# Substitutions in a minibinder designed against Pseudomonas TniQ

Target, TniQ from Pseudomonas (possibly a single domain): MVEDLLPILRDRYPEFFSHAPLREIGCLPGWRGLLDELCGALTTYLKAHPEVPQVRARQVKEKFGGLRFYYSGGDATCRELIARAEERSLATCEVCGRAGMLGGEDWLRVRCLEHVNWLPPSDCA

Starting binder: SEGLLRRLRELAELAANGRGTPETAREAAELASEASRRARETEDWEVMIPLVEGALEHLHEAARKTKDPEVKRMLRAALLKNN

The predicted pose of the binder on its target:
Amino acid sequence: MVEDLLPILRDRYPEFFSHAPLREIGCLPGWRGLLDELCGALTTYLKAHPEVPQVRARQVKEKFGGLRFYYSGGDATCRELIARAEERSLATCEVCGRAGMLGGEDWLRVRCLEHVNWLPPSDCA
Amino acid sequence: SEGLLRRLRELAELAANGRGTPETAREAAELASEASRRARETEDWEVMIPLVEGALEHLHEAARKTKDPEVKRMLRAALLKNN
């Protein structure tokens, strides 16, 4: 059974995830750590800069192998933090969070060596 | 923004048919970046994100079909850039 990241992230960072029409985080659980680090960095920054509009997630998912974090609010610093997390996802195994590489032709995905051939359970896809 | 996505699809088609160049790939990359930015910033994001991602799927197909290594690399880089 693949872990659903939305309950975890919503509990820890309700400011980012409670107001969005999100039903899920559309990626495998290996990106839990990078999302948590991103949200922590955003929290620290936004507390120090109350004039910056609150960041709120609109969609968070994998597309074309990489993390796509769509949001409202924020400023240029928030944009940079999010862009860095998206870049990091291209080197982070989506399944387990270890160092990974982008691969595939028709189906782009980031996998470590142990998960290069991993397939999601059919009831999760 | 309809014109932007139409142009992006046209550039993808050129590349898929062996007529892509570094110049058309650079234009496609610029348009893909602008389309993604608009999808993030618009109040109509629920409509715009699927439309932009649909156009990016055409770019992905073009990158797969393109035989010119430089054009293929440029299209892939454009596809992976989100901001």
């Amino acid at each position: 059974m693949v872990e659903d990241l939305l309950p975890i992230l919503r509990d820890r960072y309700p400011e980012f995830f409670s107001h969005a029409p999100l039903r899920e985080i559309g990626c495998l659980p290996g990106w839990r750590g990078l999302l948590d680090e991103l949200c922590g960095a955003l929290t620290t920054y936004l507390k120090a800069h109350p004039e910056v509009p609150q960041v709120r997630a609109r969609q968070v998912k994998e597309k074309f192998g990489g993390l796509r974090f769509y949001y409202s609010g924020g400023d240029a610093t928030c944009r940079e933090l999010i862009a860095r997390a998206e870049e990091r996802s291209l080197a982070t195994c989506e399944v387990c969070g270890r160092a990974g590489m982008l691969g595939g032709e028709d189906w782009l995905r980031v996998r470590c060596l142990e998960h290069v051939n991993w397939l999601p359970p059919s009831d999760c896809a | 923004s309809e014109g932007l996505l139409r142009r992006l699809r046209e550039l993808a088609e050129l590349a898929a048919n062996g007529r892509g160049t570094p110049e058309t790939a650079r234009e496609a990359a610029e348009l893909a970046s602008e389309a993604s930015r608009r999808a993030r910033e618009t109040e109509d994001w629920e409509v715009m994100i699927p439309l932009v991602e649909g156009a990016l799927e055409h770019l992905h197909e073009a990158a797969r079909k393109t035989k010119d290594p430089e054009v293929k690399r440029m299209l892939r880089a454009a596809l992976l850039k989100n901001n």

All structures and binding effects described here are computed, and however plausible, none has been measured.

## 1. Binder positions 52 and 54

Changing valine 52 to tryptophan and glycine 54 to serine is predicted to be strongly deleterious. Neither helix 3 position makes steady contact with the target in the starting design, and the mutant cannot be placed reliably. The added bulk may not fit, but either substitution could be responsible. The starting design remains the parent, the running best from which each mutant is made and against which it is judged.

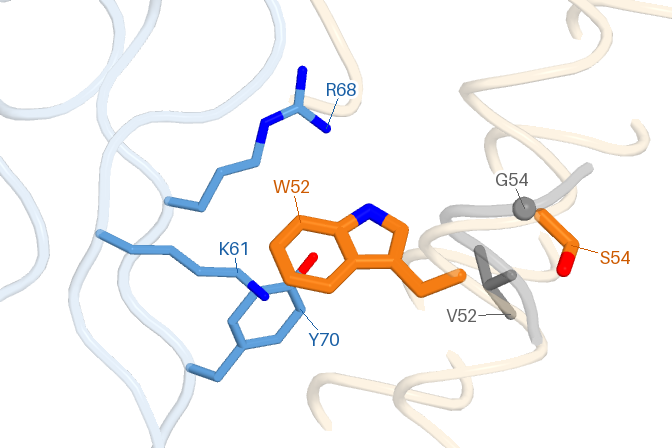
Valine 52 to tryptophan and glycine 54 to serine, overlaid on the parent's pose near target Lys61, Arg68 and Tyr70, with old side chains gray, new ones orange and target residues blue. Dashes in these pictures mark polar contacts in a single prediction; the text follows the consensus of the predictions, so the two can differ.

## 2. Binder positions 40 and 76

With arginine 40 to tyrosine and arginine 76 to lysine, predicted binding is reduced. Binder Arg40, in helix 2, hydrogen-bonds through its backbone to target Arg58 and rests against target Tyr70. As the pose shifts, the tyrosine lies against target Tyr71 and Arg79 instead. In helix 4, Lys76 loses the arginine's faint contact with target Gly104 and Glu105. The new packing apparently does not compensate, and the parent is retained.

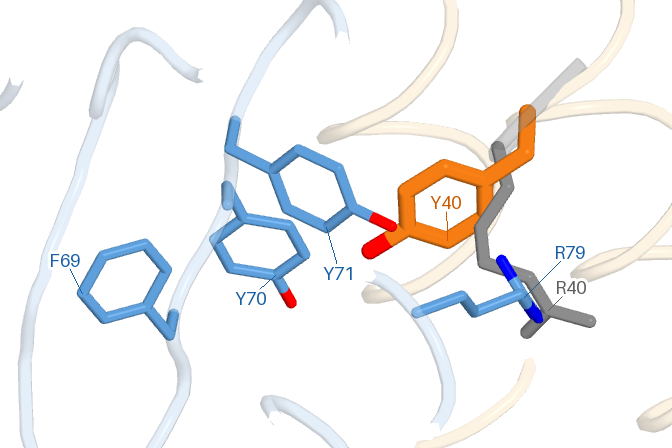
Arginine 40 to tyrosine near target Tyr70, Tyr71 and Arg79, with the parent overlaid on the mutant's pose.

## 3. Binder positions 53 and 64

The predicted effect of glutamate 53 to aspartate with arginine 64 to glutamate is strongly negative. The shorter Asp53 keeps the salt bridge to target Lys61 but loses the hydrogen bond to target Tyr70. Binder Arg64 pairs with target Asp106, whereas Glu64 puts a negative charge beside both that residue and target Glu105. Repulsion and shorter reach may each contribute.

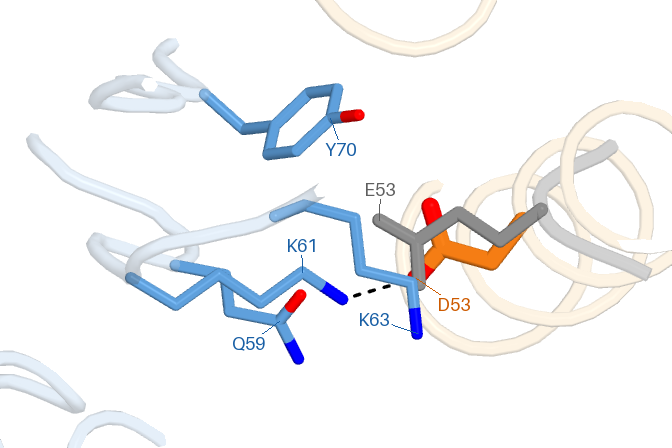
Glutamate 53 to aspartate, with target Gln59, Lys61, Lys63 and Tyr70.

## 4. Binder positions 41 and 46

Glutamate 41 to aspartate together with glutamate 46 to glutamine is predicted to be neutral. Binder residue 41 has no steady target contact in either form, and residue 46 only grazes target Pro21 before and after. Such peripheral positions probably tolerate conservative changes. The parent stays as it is.

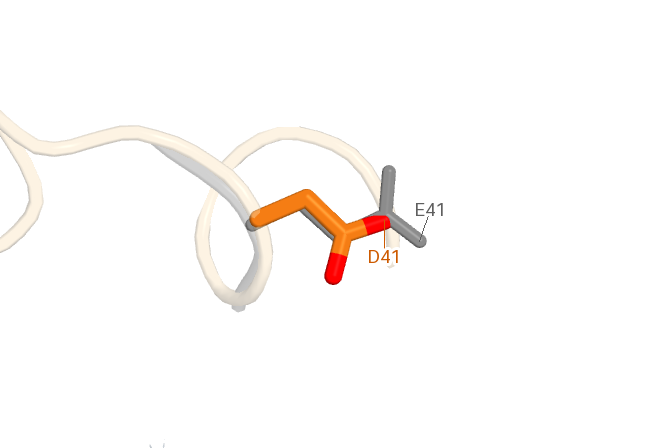
Glutamate 41 to aspartate, with no target residue near enough to be drawn.

## 5. Binder positions 49 and 52

Combining isoleucine 49 to glycine with valine 52 to tryptophan is predicted to be beneficial. Gly49 largely gives up the isoleucine's packing against target Gln59 and Tyr70, but Trp52 reaches target Arg68, Tyr70 and Glu86, where valine made no steady contact. The pose shifts, bringing binder Met48 against target Tyr70 and Tyr71, while binder Glu57 loses its salt bridge to target Lys63.

The same tryptophan gives no reliable pose in mutant 1, which has Ile49 and Ser54. Glycine, about a helical turn away, may make room for the indole ring, although Ser54 confounds the comparison. This mutant becomes the parent.

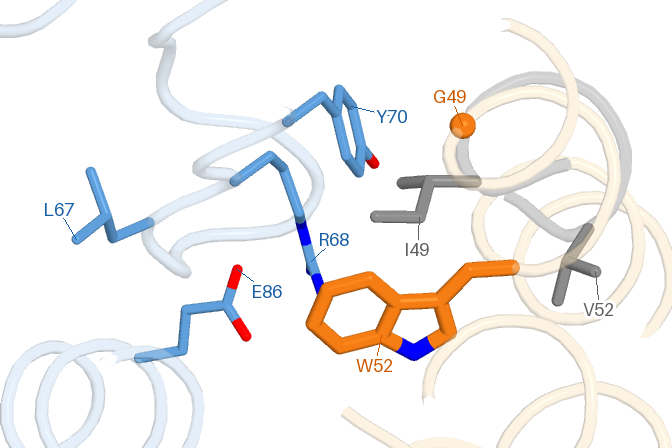
Isoleucine 49 to glycine and valine 52 to tryptophan near target Arg68, Tyr70 and Glu86, with the previous binder overlaid on the mutant's pose.

## 6. Binder positions 53 and 57

For glutamate 53 to alanine with glutamate 57 to aspartate, predicted binding is greatly reduced. In the parent, Glu53 pairs with target Lys61, hydrogen-bonds to target Tyr70 and lies along target Lys63, while Glu57 leans on target Phe64. No dependable complex emerges for the mutant, plausibly because alanine can form neither polar interaction.

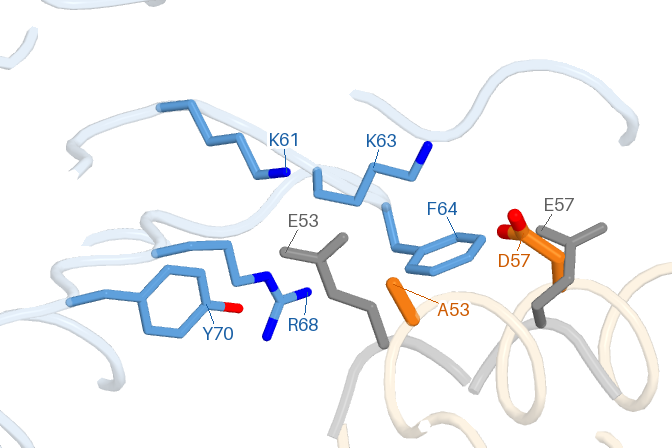
Glutamate 53 to alanine and glutamate 57 to aspartate, overlaid on the parent's pose near target Lys61, Lys63, Phe64 and Tyr70.

## 7. Binder positions 53 and 57

Glutamate 53 to aspartate with glutamate 57 to aspartate is predicted to be harmful. Asp53 preserves the glutamate's contacts and adds a salt bridge to target Arg68. Asp57 trades packing against target Phe64 for a salt bridge to target Lys63, and binder His60 loses packing with target Asp106. The added ion pairs thus bring no net predicted gain. Still, the penalty is smaller than in mutant 6, which differs only at position 53, suggesting that a carboxylate matters there.

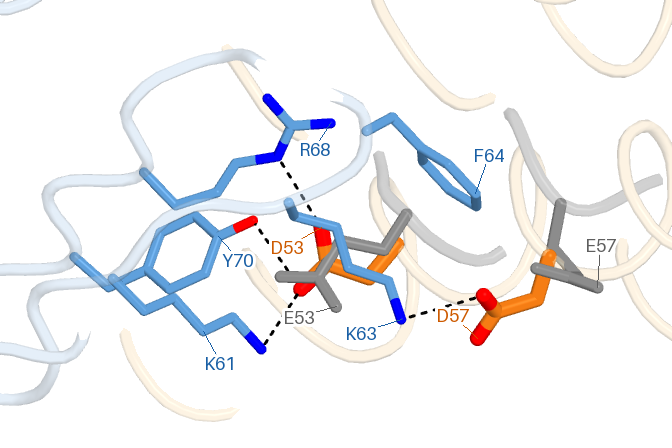
Glutamates 53 and 57 to aspartate, with target Lys61, Lys63, Phe64, Arg68 and Tyr70.

## 8. Binder positions 45 and 53

A large negative effect is predicted for tryptophan 45 to valine with glutamate 53 to tyrosine. Binder Trp45, early in helix 3, spans target Pro21, Arg58 and Tyr71, a surface that valine is probably too small to cover. Tyrosine lacks the charge with which Glu53 engages target Lys61. The mutant's placement is too uncertain to separate these effects.

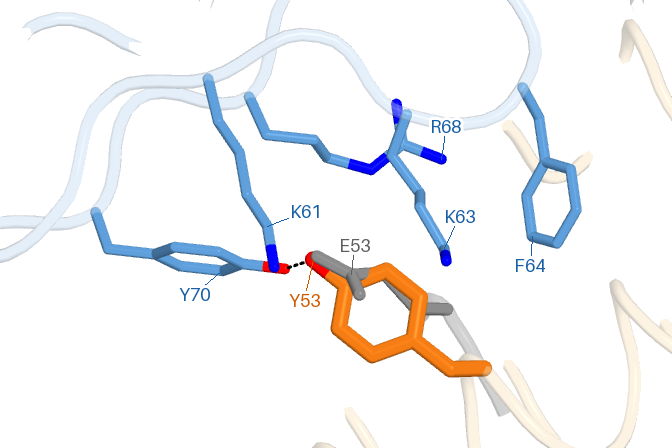
Glutamate 53 to tyrosine, with target Lys61, Lys63, Arg68 and Tyr70.

## 9. Binder positions 41 and 52

Glutamate 41 to lysine with tryptophan 52 to glutamine is predicted to be very harmful. Position 41 loses only a marginal contact with target Arg79. Gln52, however, merely brushes target Arg68, where the indole lay against target Arg68, Tyr70 and Glu86. Binder Trp45 also leaves target Pro21 and Tyr71. Loss of the broad ring at 52 seems the likelier cause.

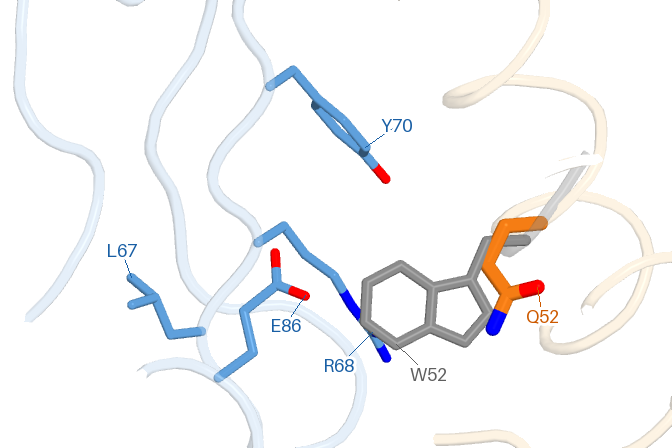
Tryptophan 52 to glutamine, with target Leu67, Arg68, Tyr70 and Glu86.

## 10. Binder positions 45 and 64

Predicted binding is sharply reduced by tryptophan 45 to methionine with arginine 64 to lysine. The narrower Met45 keeps target Tyr71 but misses Pro21 and Arg58. Lys64 still touches target Asp106, without the salt bridge, and binder Trp52 loses target Tyr70. Preserving hydrophobicity at one position and charge at the other appears insufficient when the shapes change.

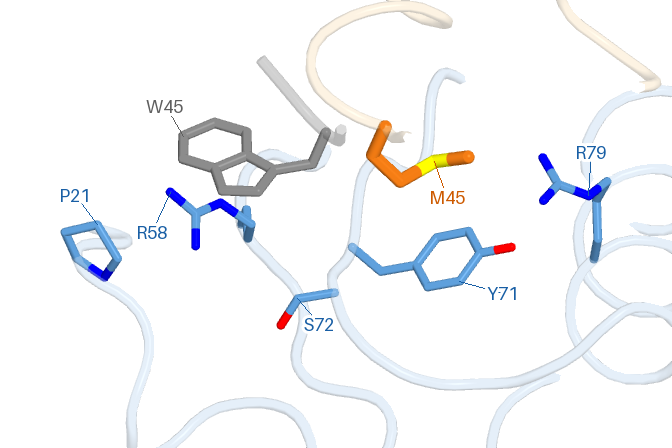
Tryptophan 45 to methionine, with target Pro21, Arg58 and Tyr71.

## 11. Binder positions 52 and 80

The pairing of tryptophan 52 to aspartate with leucine 80 to glutamine is predicted to be strongly deleterious. Asp52 forms a salt bridge with target Arg68 and a hydrogen bond with target Tyr70, but the ring's packing is gone. In helix 4, Gln80 loses the leucine's light contact with target Leu102. Polar bonds, which carry a desolvation cost, seem a poor exchange for the indole's buried surface.

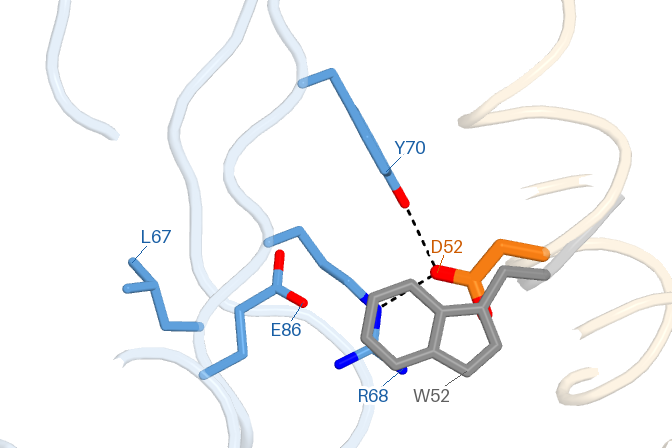
Tryptophan 52 to aspartate, with target Arg68, Tyr70 and Glu86.

## 12. Binder positions 45 and 48

With tryptophan 45 to glutamine and methionine 48 to tryptophan, the predicted effect is strongly negative. Gln45 contacts target Tyr70 and Tyr71 and hydrogen-bonds to the latter's backbone, but abandons target Pro21 and Arg58. Trp48 makes no steady contact, whereas methionine lay against both tyrosines, and binder Trp52 loses target Glu86. The tryptophan apparently cannot do the same job a turn further along the helix.

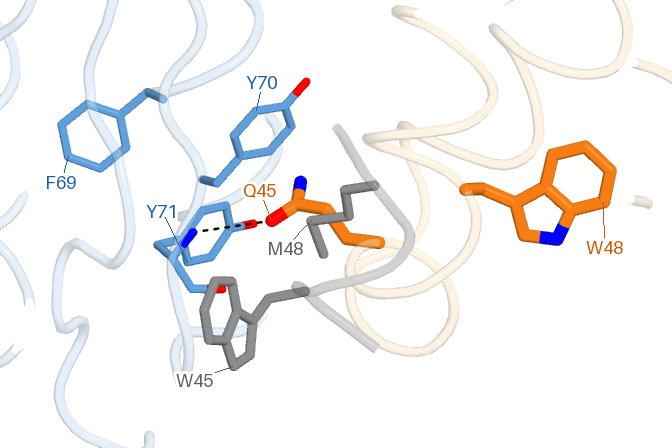
Tryptophan 45 to glutamine and methionine 48 to tryptophan near target Phe69, Tyr70 and Tyr71, with the parent overlaid on the mutant's pose.

## 13. Binder positions 40 and 41

Arginine 40 to methionine with glutamate 41 to proline is predicted to be highly deleterious. In the parent, Arg40 rests against target Arg79 and Glu41 scarcely reaches it. The mutant has no trustworthy pose, which these modest contacts do little to explain. Proline, lacking an amide hydrogen, may disturb the end of helix 2.

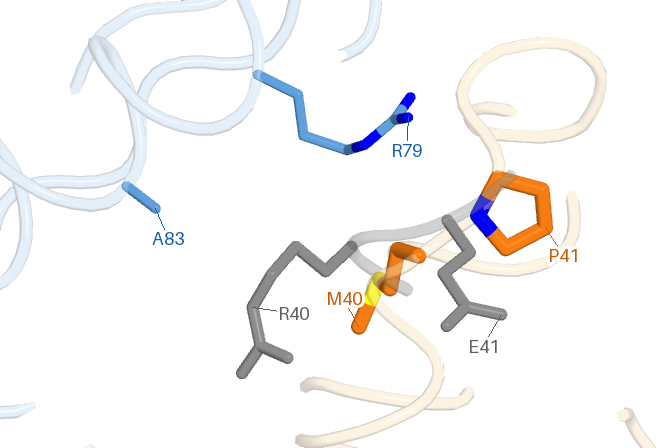
Arginine 40 to methionine and glutamate 41 to proline, overlaid on the parent's pose near target Arg79 and Ala83.

## 14. Binder positions 53 and 64

Predicted binding is much reduced when glutamate 53 to methionine accompanies arginine 64 to leucine. Met53 lies against target Phe64 and Arg68, giving up the polar bonds to target Lys61 and Tyr70. Leu64 touches target Glu105 and Asp106 but cannot form a salt bridge. Binder Met48 also loses target Tyr70 and Tyr71. Nonpolar side chains seem ill suited to these charged patches.

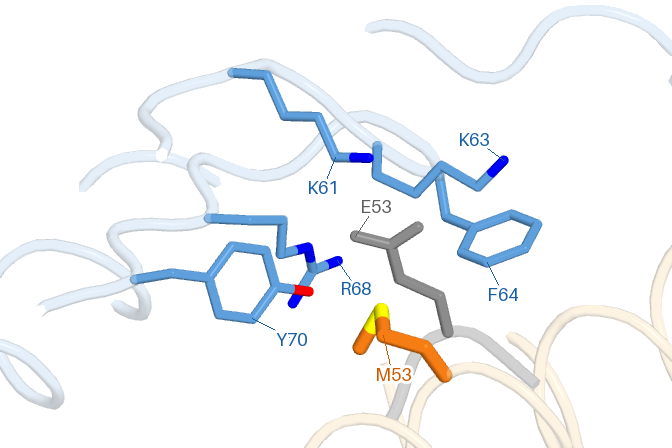
Glutamate 53 to methionine, with target Lys61, Phe64, Arg68 and Tyr70.

## 15. Binder positions 48 and 79

With methionine 48 to arginine and leucine 79 to methionine, predicted binding is improved. Arg48 gives up target Tyr71 but stays against target Tyr70 and adds a salt bridge to target Glu86, so its long side chain provides both packing and charge. In helix 4, Met79 settles against target Phe64 and Leu108, where leucine only skimmed Leu108. Binder Trp45 also gains target Tyr70. Either substitution could account for the gain, and both pass into the new parent.

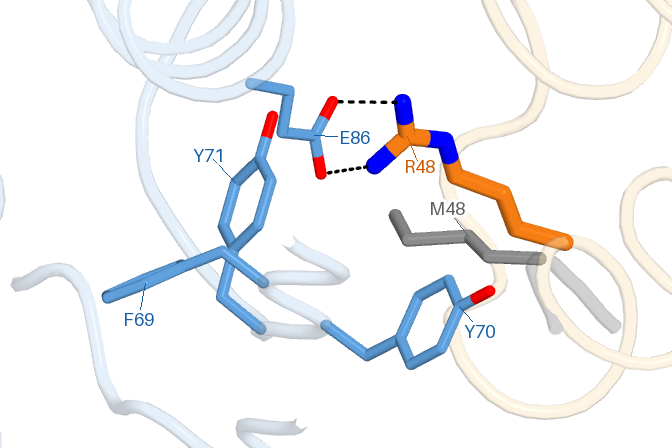
Methionine 48 to arginine, with target Tyr70, Tyr71 and Glu86.

## 16. Binder positions 43 and 52

Glutamate 43 to aspartate with tryptophan 52 to arginine has a negative predicted effect. Asp43, in a loop, loses only a slight contact with target Arg79. Arg52 forms a salt bridge to target Glu86, but binder Arg48 loses its own. The new arginine also leaves target Tyr70 and sits against the like-charged target Arg68. An uncharged ring probably suits this mixed-charge site better.

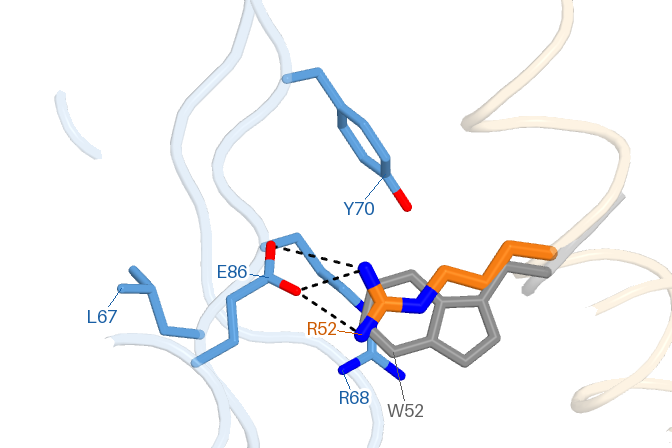
Tryptophan 52 to arginine, with target Arg68, Tyr70 and Glu86.

## 17. Binder positions 49 and 83

Glycine 49 to threonine with asparagine 83 to glutamine is predicted to be very harmful. Thr49 lies against target Tyr70, which glycine hardly reaches. The terminal Gln83 keeps the hydrogen bonds to target Arg68 and the Phe64 backbone, and adds target Leu90. Elsewhere, binder Trp45 loses target Pro21, and binder Arg64 its salt bridge to target Asp106. The local gains do not explain the result, but a branched residue at 49 may crowd the fit near Trp52, as suspected for mutant 1.

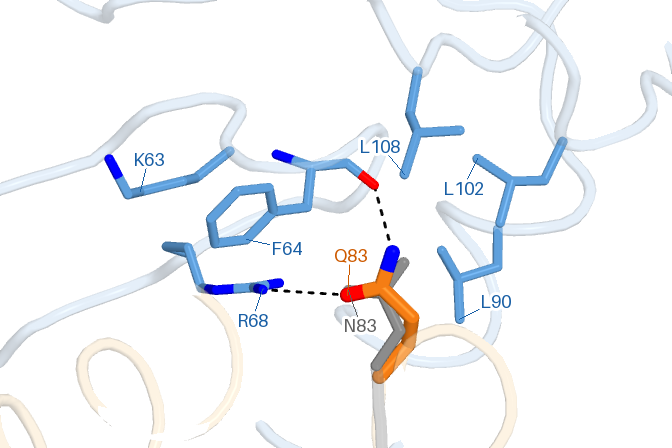
Asparagine 83 to glutamine, with target Phe64, Arg68 and Leu90.

## 18. Binder positions 53 and 57

For glutamate 53 to leucine with glutamate 57 to valine, the predicted effect is severely negative. The parent's contacts with target Lys61, Lys63, Tyr70 and Phe64 give way to an unresolved binding mode. Removing these acids probably leaves the target's lysines without partners, consistent with the other mutants lacking a carboxylate at 53.

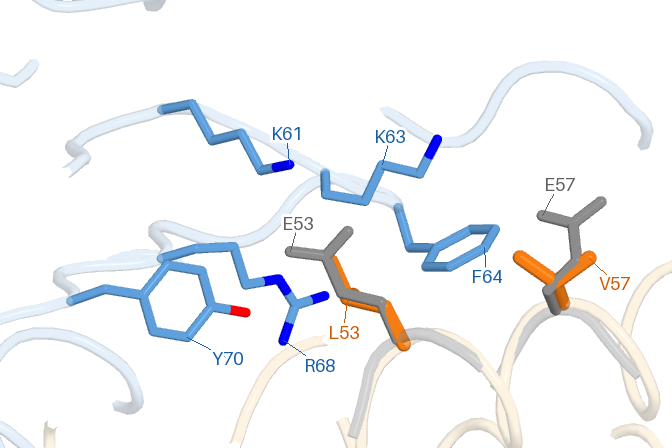
Glutamate 53 to leucine and glutamate 57 to valine, overlaid on the parent's pose near target Lys61, Lys63, Phe64 and Tyr70.

## 19. Binder positions 57 and 79

Glutamate 57 to isoleucine with methionine 79 to serine is predicted to be strongly deleterious. Ile57 still meets target Phe64, but the small, polar Ser79 reaches neither Phe64 nor Leu108 of the target. Binder His60 also loses its packing and hydrogen bond with target Asp106. Uncovering the hydrophobic patch is a likely cause, though the lost charge at 57 may contribute.

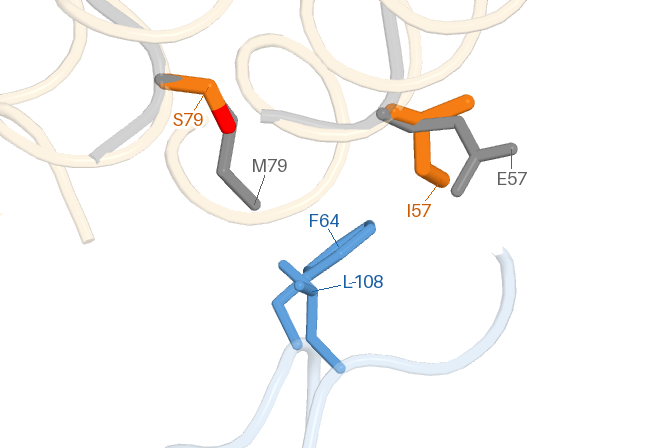
Glutamate 57 to isoleucine and methionine 79 to serine, with target Phe64 and Leu108.

## Final design and target preferences

The best design is mutant 15, which carries methionine 48 to arginine, isoleucine 49 to glycine, valine 52 to tryptophan and leucine 79 to methionine. Its interface is modelled with confidence, and its predicted binding is greatly improved over the starting design.

Final binder: SEGLLRRLRELAELAANGRGTPETAREAAELASEASRRARETEDWEVRGPLWEGALEHLHEAARKTKDPEVKRMLRAAMLKNN

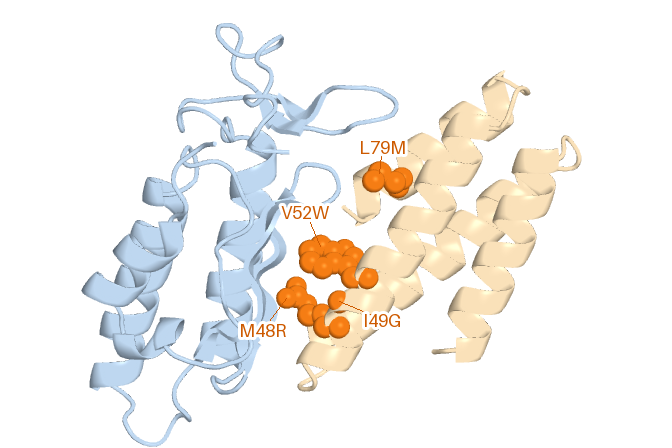
The final complex, with the target pale blue, the binder pale orange and side chains that differ from the start as orange spheres.

Because substitutions come in pairs, preferences at single positions are inferences. The predictions favor broad aromatic rings on helix 3: Trp45 against target Pro21, Arg58, Tyr70 and Tyr71, and Trp52 against target Arg68, Tyr70 and Glu86, with glycine at 49 apparently leaving room. They also favor long, complementary charged side chains, with binder Arg48 facing target Glu86, binder Glu53 facing target Lys61 and Tyr70, and binder Arg64 facing target Asp106.

Target Phe64 is covered by binder Leu56, Glu57, His60 and Met79, and position 79 appears to suit a flexible nonpolar side chain that also reaches target Leu108. Binder Arg76 pairs with target Glu105, and binder Asn83 hydrogen-bonds to target Arg68 and the Phe64 backbone, although neither contact's value is isolated.

The predictions disfavor replacing either tryptophan, removing or shortening the acid at 53, placing like charges together, and probably adding bulk at 49 or proline at 41. Extra salt bridges appear to be of little use when they come at the expense of packing.